User: The target is MarR, a DNA-binding transcriptional repressor from Rhodobacterales. How does the starting minibinder sit on it?

Target: MTDEDVSTQVTPLEQFLTYRLARIQSKLTAKDSRMLRELAGITSTQWRIIAILGCHGLCTAAQLSRIATMDKGLISRTVKSLQAEGLISTTRKATDNRAMYLDLTVAGRDIFDRMMPRMQARQTALRAYLDGLPTDMLNRAFDCLERAAEDPAF

Starting binder: MSKHARELLDWFLRQQRRYAAEAAANRDNPRRVYLLRRRTRRTAESFFEAFREEFGEEEFEAVLRELA

Folding the sequences together gives this model.
Amino acid sequence: MTDEDVSTQVTPLEQFLTYRLARIQSKLTAKDSRMLRELAGITSTQWRIIAILGCHGLCTAAQLSRIATMDKGLISRTVKSLQAEGLISTTRKATDNRAMYLDLTVAGRDIFDRMMPRMQARQTALRAYLDGLPTDMLNRAFDCLERAAEDPAF
Amino acid sequence: MSKHARELLDWFLRQQRRYAAEAAANRDNPRRVYLLRRRTRRTAESFFEAFREEFGEEEFEAVLRELA
Repeated sequence: MTDEDVSTQVTPLEQFLTYRLARIQSKLTAKDSRMLRELAGITSTQWRIIAILGCHGLCTAAQLSRIATMDKGLISRTVKSLQAEGLISTTRKATDNRAMYLDLTVAGRDIFDRMMPRMQARQTALRAYLDGLPTDMLNRAFDCLERAAEDPAF
Repeated sequence: MSKHARELLDWFLRQQRRYAAEAAANRDNPRRVYLLRRRTRRTAESFFEAFREEFGEEEFEAVLRELA
């Protein structure tokens, strides 16, 4: 905090909520990204798609885009890389050849089964840092931020 | 056992129960039962390694006593 603030209403950049959220995410996921590379040979972006398919089952690209909060271009590139590595398969239904459905191969499911317990353990350990906060405070804060993000008037 | 170690153990046990139920539902399909048993073992191996790493030896020994 500097004395150069024009008024007490000006928020320094490093205190912007969007800036803090981005930095927190980057720092928290750095070890996860190394672990994914070292133990499974995949990126965090690839893991996100593998994890969604492992938890939800068969998905279209549109469903993946919505669940993963990824733009269509990134989804397309990541799906292509996962296909090239033999970790997912894609099909079109005989009755609707405009829809592409995605599922894990045996190899992709093996990665999911090996990595999900590790990711769960790290998530559980992270939640311990939040002990001491009132129950549901974090969930309510996320709900508020999600409302702002989805509000057309914001 | 700490609250968070308990939460992770509960998640693991839910996964193991899901695999067992799915295997029972598919007992007429030996290949599917084999694949589910493989998933059961792989998830368990990964769980115990991750649990020990994140929560340490004391909590790990407590889990082993509970599952014995």

Model: The structures and binding changes are all computed by a model, not measured. Two binder helices lie against a mostly helical stretch of MarR. From helix 1, His4 meets target Thr124, Arg127 and Ala128 and hydrogen-bonds to Asp131, while Leu8 and Trp11 cover target Met116, Pro117, Gln120 and Ala121.

Helix 2 supplies salt bridges: Arg38 and Arg42 to target Asp110, Arg39 to target Asp113, and Glu49 and Glu53 to target Arg118. Each variant is compared with the parent sequence, meaning the best design so far.

User: Summarise the binding consequence of the E7K variant.

Model: Greatly reduced predicted binding. Binder Glu7, in helix 1, has no steady target contact, yet with lysine the binder cannot be placed reliably. Reversing the charge may be unfavorable near this arginine-rich surface, though the contacts don't establish that.

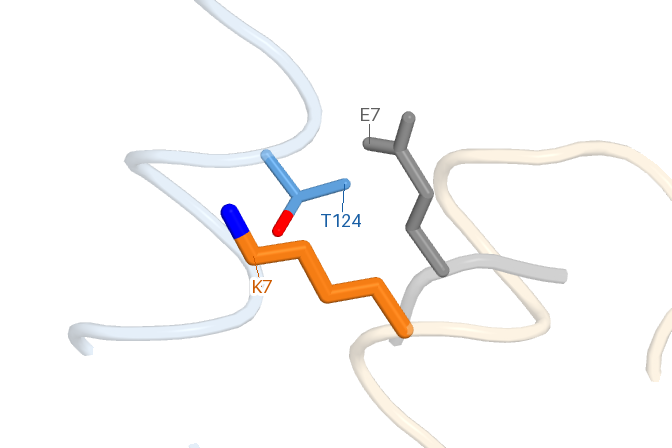
E7K, with the old side chain gray, the new one orange and target Thr124 blue. Here and below, any dashes link polar atoms that lie close in one sampled model; the description keeps to bonds found in a majority of the models.

User: Does T43I do anything to binding at all?

Model: Yes, it is predicted to strengthen it. Binder Thr43, in helix 2, only grazes target Asp113 and Pro117. Isoleucine rests against Asp113, and binder Arg42 gains contact with target Arg114. The larger, nonpolar side chain probably fills the space better. T43I is carried forward.

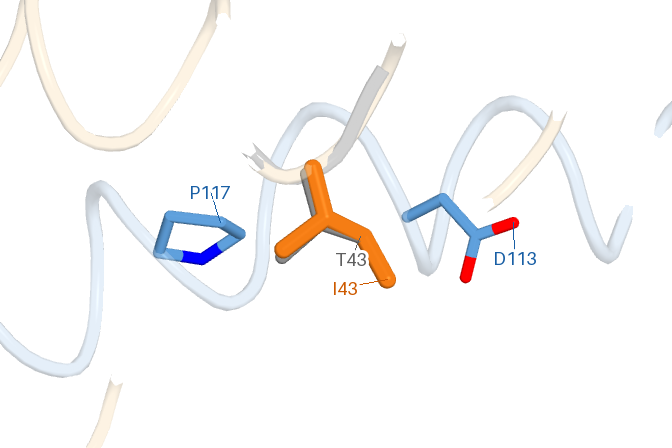
T43I with target Asp113 and Pro117.

User: Describe the effect of R42T with S46A or two.

Model: Predicted improvement. In helix 2, Thr42 gives up arginine's salt bridge to target Asp110 but lies against Asp113 and Arg114, and no longer puts a positive charge beside Arg114. Ala46 loses serine's hydrogen bond to the target Arg114 backbone while staying against Arg114 and Pro117. Binder Glu54 also reaches target Ala125. Less repulsion may help, but neither substitution is tested alone. Both join the parent sequence.

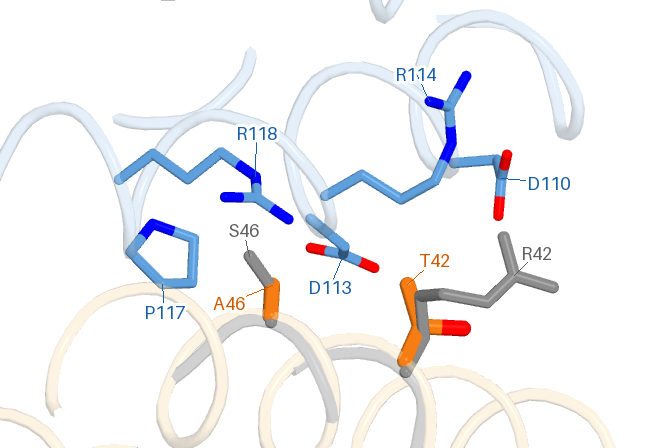
R42T and S46A with target Asp110, Asp113, Arg114, Pro117 and Arg118.

User: Summarise what F48L with E49D means for binding.

Model: Essentially unaltered predicted binding. Position 48 in helix 2 has no lasting target contact with either side chain, and the shorter Asp49 keeps the salt bridge to target Arg118, so either acid seems to serve. Neither substitution is kept.

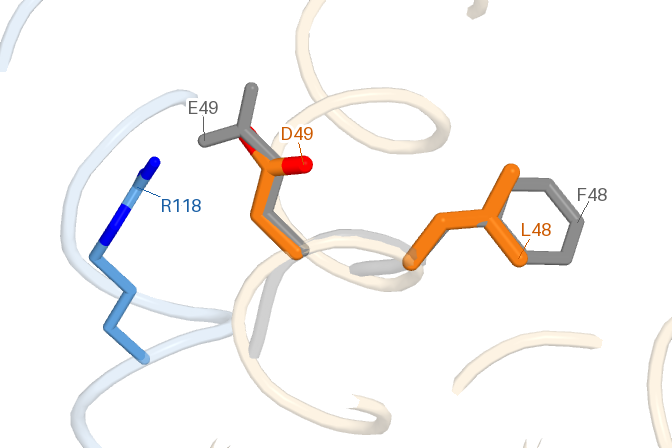
F48L and E49D with target Arg118.

User: Does L8F with R39E change binding?

Model: Yes, it is expected to weaken it sharply. In the parent sequence, Leu8 sits against target Gln120 and Ala121, and Arg39 pairs with target Asp113. The variant has no dependable placement. Added bulk at position 8 or charge reversal at 39 could be responsible.

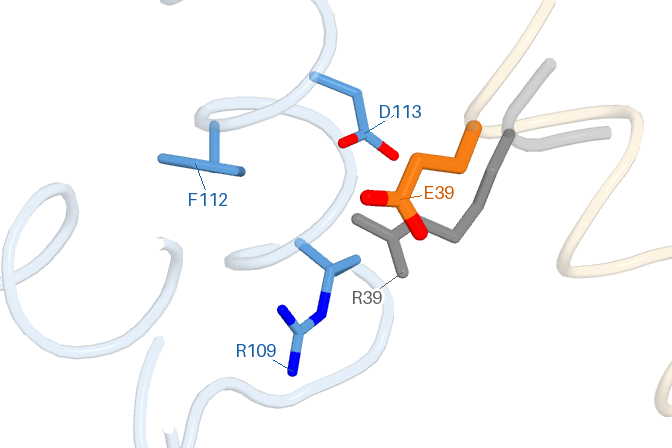
R39E laid onto the parent's pose, with target Arg109, Phe112 and Asp113.

User: Describe the F51N variant.

Model: Steep predicted decline. Binder Phe51, in helix 2, has no steady target contact. Asparagine just brushes target Ala121, and binder Glu54 loses contact with target Ala125. The ring may support the binder's own core, which a small polar residue would do poorly.

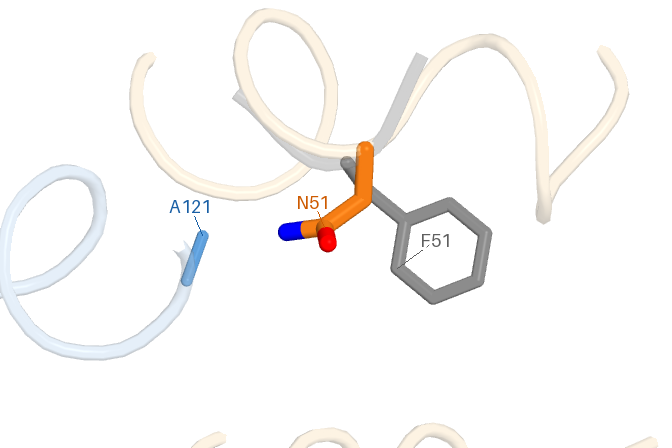
F51N with target Ala121.

User: Sum up the binding consequence of D10R.

Model: About the same predicted binding. Neither aspartate nor arginine at this helix 1 position engages the target, which may be why the charge reversal is tolerated. The parent sequence stays.

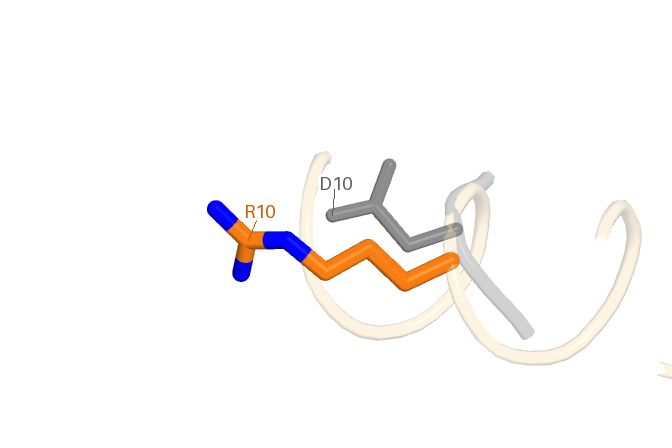
D10R, with no target residue close enough to draw.

User: Does T42Q with E49Y do anything to binding?

Model: Yes, it greatly weakens modelled binding. Binder Thr42 lies against target Asp113 and Arg114, and Glu49 pairs with target Arg118, whereas the variant finds no reliable pose. Tyrosine cannot form that salt bridge, and glutamine may fit less well, but their effects can't be separated.

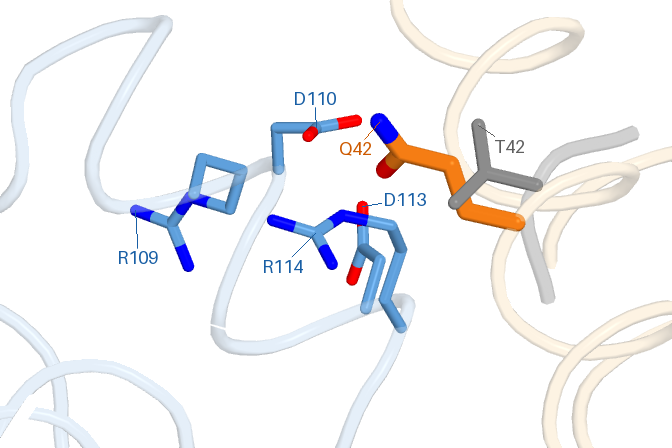
T42Q laid onto the parent's pose, with target Arg109, Asp110, Asp113 and Arg114.

User: Give a brief verdict on Q16I.

Model: Large predicted decline. Neither glutamine nor isoleucine at this helix 1 position holds a target contact, so the contacts don't explain it.

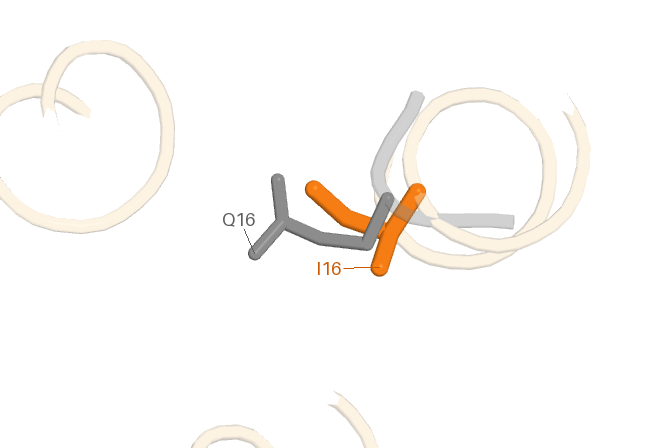
Q16I, with no target residue near enough to show.

User: Summarise the effect of N29D.

Model: Much lower computed binding. This binder loop position makes no steady target contact before or after. A new negative charge might disturb the turn between the helices, but that is conjecture.

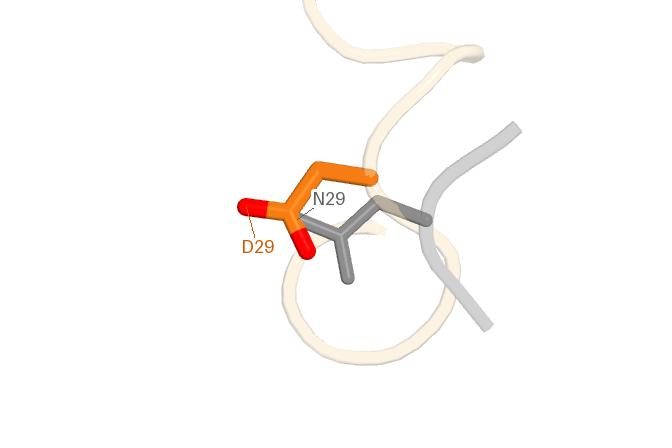
N29D, with no target residue within drawing range.

User: Does I43L with E54D affect binding?

Model: Yes, it is predicted to weaken it severely. In helix 2, Ile43 meets target Asp113, and Glu54 meets target Ala121 and Ala125. The variant's placement is uncertain. Both substitutions preserve chemical character, which suggests that branching or reach matters at one or both positions.

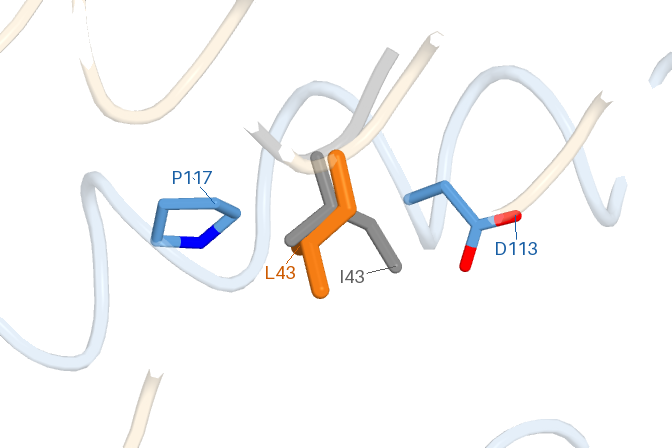
I43L with target Asp113 and Pro117.

User: Describe L8F alone.

Model: Steep predicted decline. Binder Leu8 fits against target Gln120 and Ala121, but phenylalanine leaves no trustworthy pose, probably because the ring is too bulky there. This substitution could account for the earlier result with R39E, without showing that R39E is harmless.

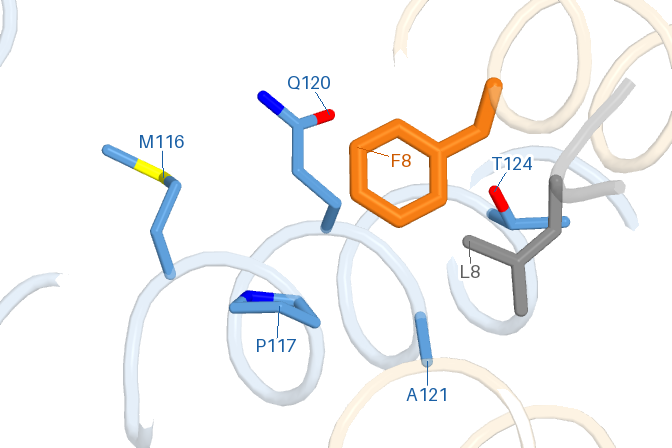
L8F with target Met116, Pro117, Gln120, Ala121 and Thr124.

User: Summarise the consequence of W11L with R39M.

Model: Greatly reduced predicted binding. Binder Trp11 spans target Met116, Pro117 and Gln120, and Arg39 bridges to target Asp113. The variant cannot be positioned with confidence. Leucine offers less surface and methionine has no charge, so either loss could matter.

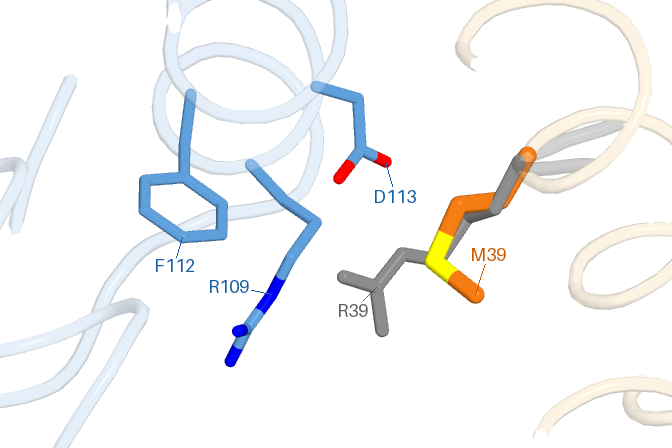
R39M laid onto the parent's pose, with target Arg109, Phe112 and Asp113.

User: Does R39E with E54S make any difference?

Model: Yes, expected binding is far weaker. Binder Glu39 still touches target Arg109 and Asp113, but faces Asp113 with a like charge instead of a salt bridge. Ser54 loses target Ala125 and only skims Ala121. Both changes plausibly hurt, despite a new hydrogen bond from binder Tyr19 to target Asp113.

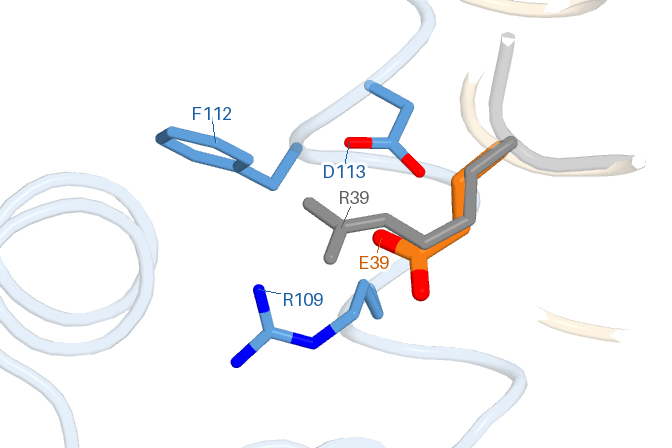
R39E with target Arg109, Phe112 and Asp113.

User: Give a short verdict on R39F with E53Y.

Model: Large predicted decline. Binder Phe39 lies against target Val106 and Arg109 and leaves Asp113. Binder Glu53 only grazes target Arg118 in this parent sequence, and tyrosine has no steady contact. The lost Asp113 salt bridge is a plausible cause, though it isn't isolated here.

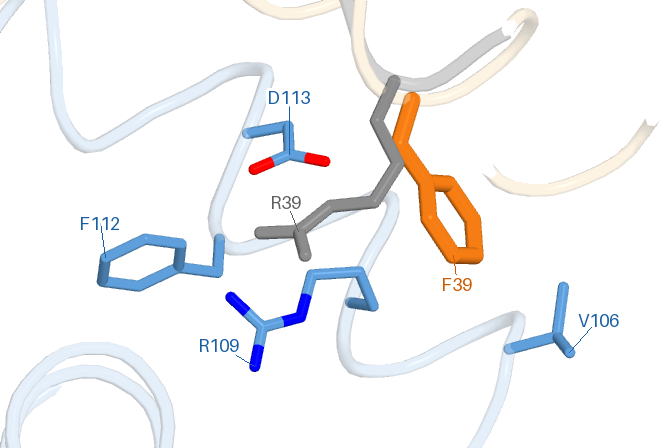
R39F with target Val106, Arg109, Phe112 and Asp113.

User: Summarise the consequence of L35Y with E54Y.

Model: Enhanced predicted binding. In helix 2, Tyr35 lightly brushes target Val106 and Arg109, where leucine has no steady contact. Tyr54 keeps glutamate's contacts with target Ala121 and Ala125, and also lies against Arg122 and hydrogen-bonds to it. A ring tipped with a hydroxyl seems suited to that patch, although the gain belongs to the pair. Both enter the parent sequence.

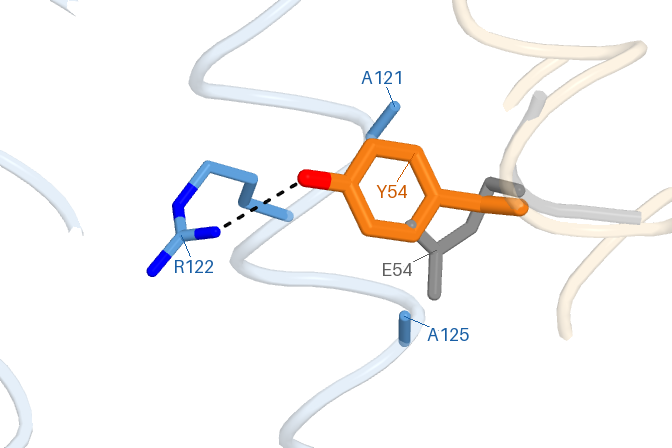
E54Y with target Ala121, Arg122 and Ala125.

User: Does R39N do anything to binding?

Model: Yes, it sharply weakens predicted binding. Binder Arg39 lies along target Arg109 and Asp113 and forms a salt bridge with the latter. The short, neutral asparagine hardly reaches either. Binder Tyr19 now meets and hydrogen-bonds to Asp113, while binder Arg18 comes near the like-charged Arg109. This single substitution suggests that arginine's reach and charge outweigh any repulsion from Arg109.

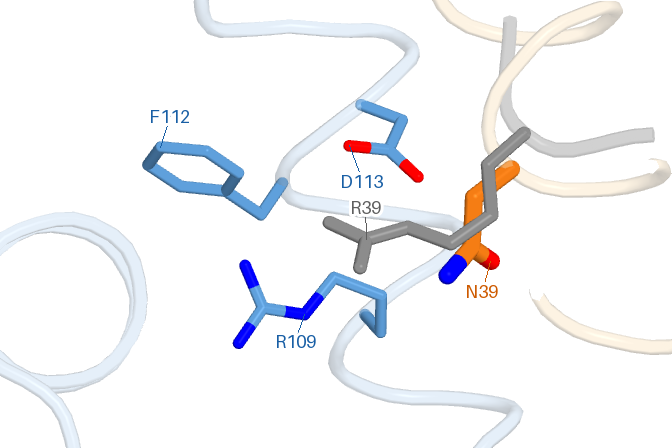
R39N with target Arg109, Phe112 and Asp113.

User: Describe the binding effect of F12Y briefly.

Model: Essentially none predicted. Neither ring at this helix 1 position engages the target, and the added hydroxyl appears tolerated. The parent sequence keeps Phe12.

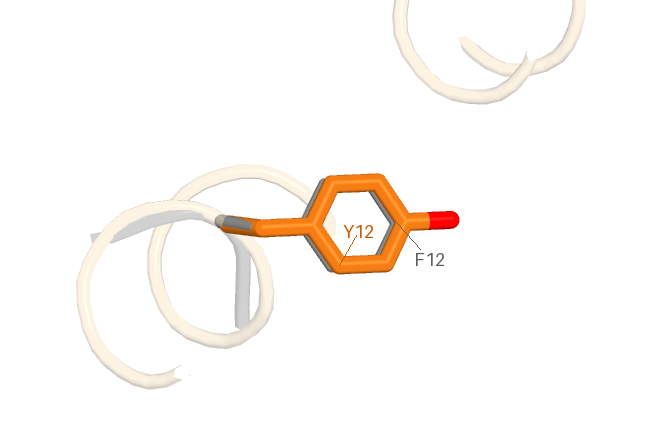
F12Y, with no target residue close enough to draw.

User: Summarise the consequence of F60V with V63P.

Model: Reduced predicted binding. Both positions are in binder helix 3, without steady target contacts before or after. Proline tends to break helices and valine fills less space than phenylalanine, so the cost may come through the fold. Neither is kept.

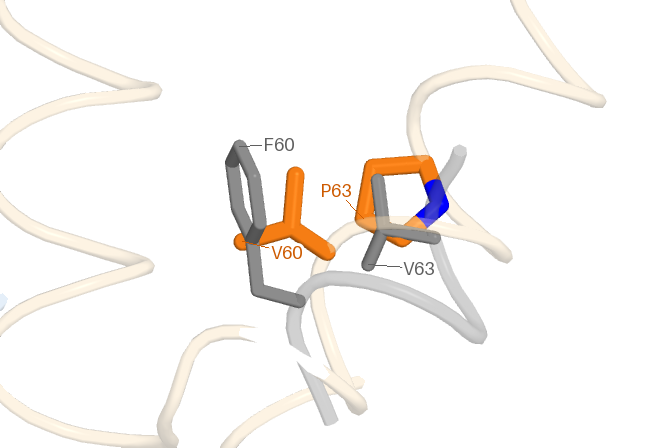
F60V and V63P, with no target residue near enough to show.

User: Which design comes out best overall?

Model: The one carrying L35Y, R42T, T43I, S46A and E54Y. It is predicted to bind far better than the start, with a confidently modelled interface.

Final binder: MSKHARELLDWFLRQQRRYAAEAAANRDNPRRVYYLRRRTRTIAEAFFEAFREYFGEEEFEAVLRELA

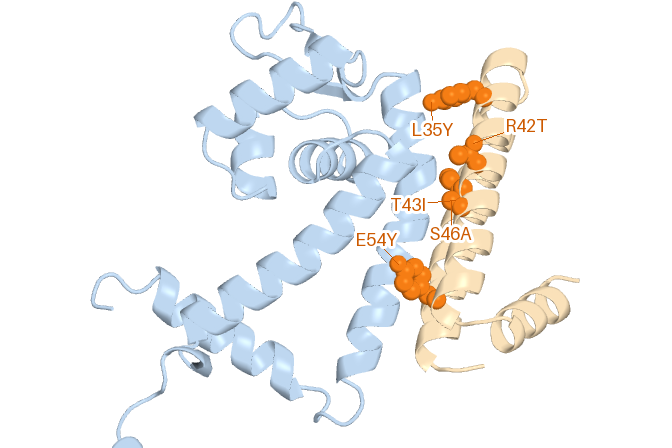
The final complex, with the target pale blue, the binder pale orange and side chains that differ from the start as orange spheres.

User: What does this target want from a binder?

Model: On binder helix 1, the predictions favor leucine over a bulky ring at position 8, against target Gln120 and Ala121. The best design also keeps the broad Trp11 over target Met116 and Pro117, His4 hydrogen-bonded to target Asp131, and Glu7, which in that complex forms a salt bridge with target Arg127.

On helix 2, they favor the long, positive Arg39 and the branched Ile43 at target Asp113, and an acid at 49 for target Arg118. Compact Thr42 and Ala46 are favored together beside target Arg114. Tyr54 covers target Ala121, Arg122 and Ala125, with its benefit seen only alongside Tyr35.

The predictions argue against replacing Arg39 or putting lysine at 7 and, from paired substitutions only, against shortening residue 54. They also favor keeping binder Gln16, Asn29, Phe51 and helix 3 as they are, since even positions without steady target contacts can be costly to change.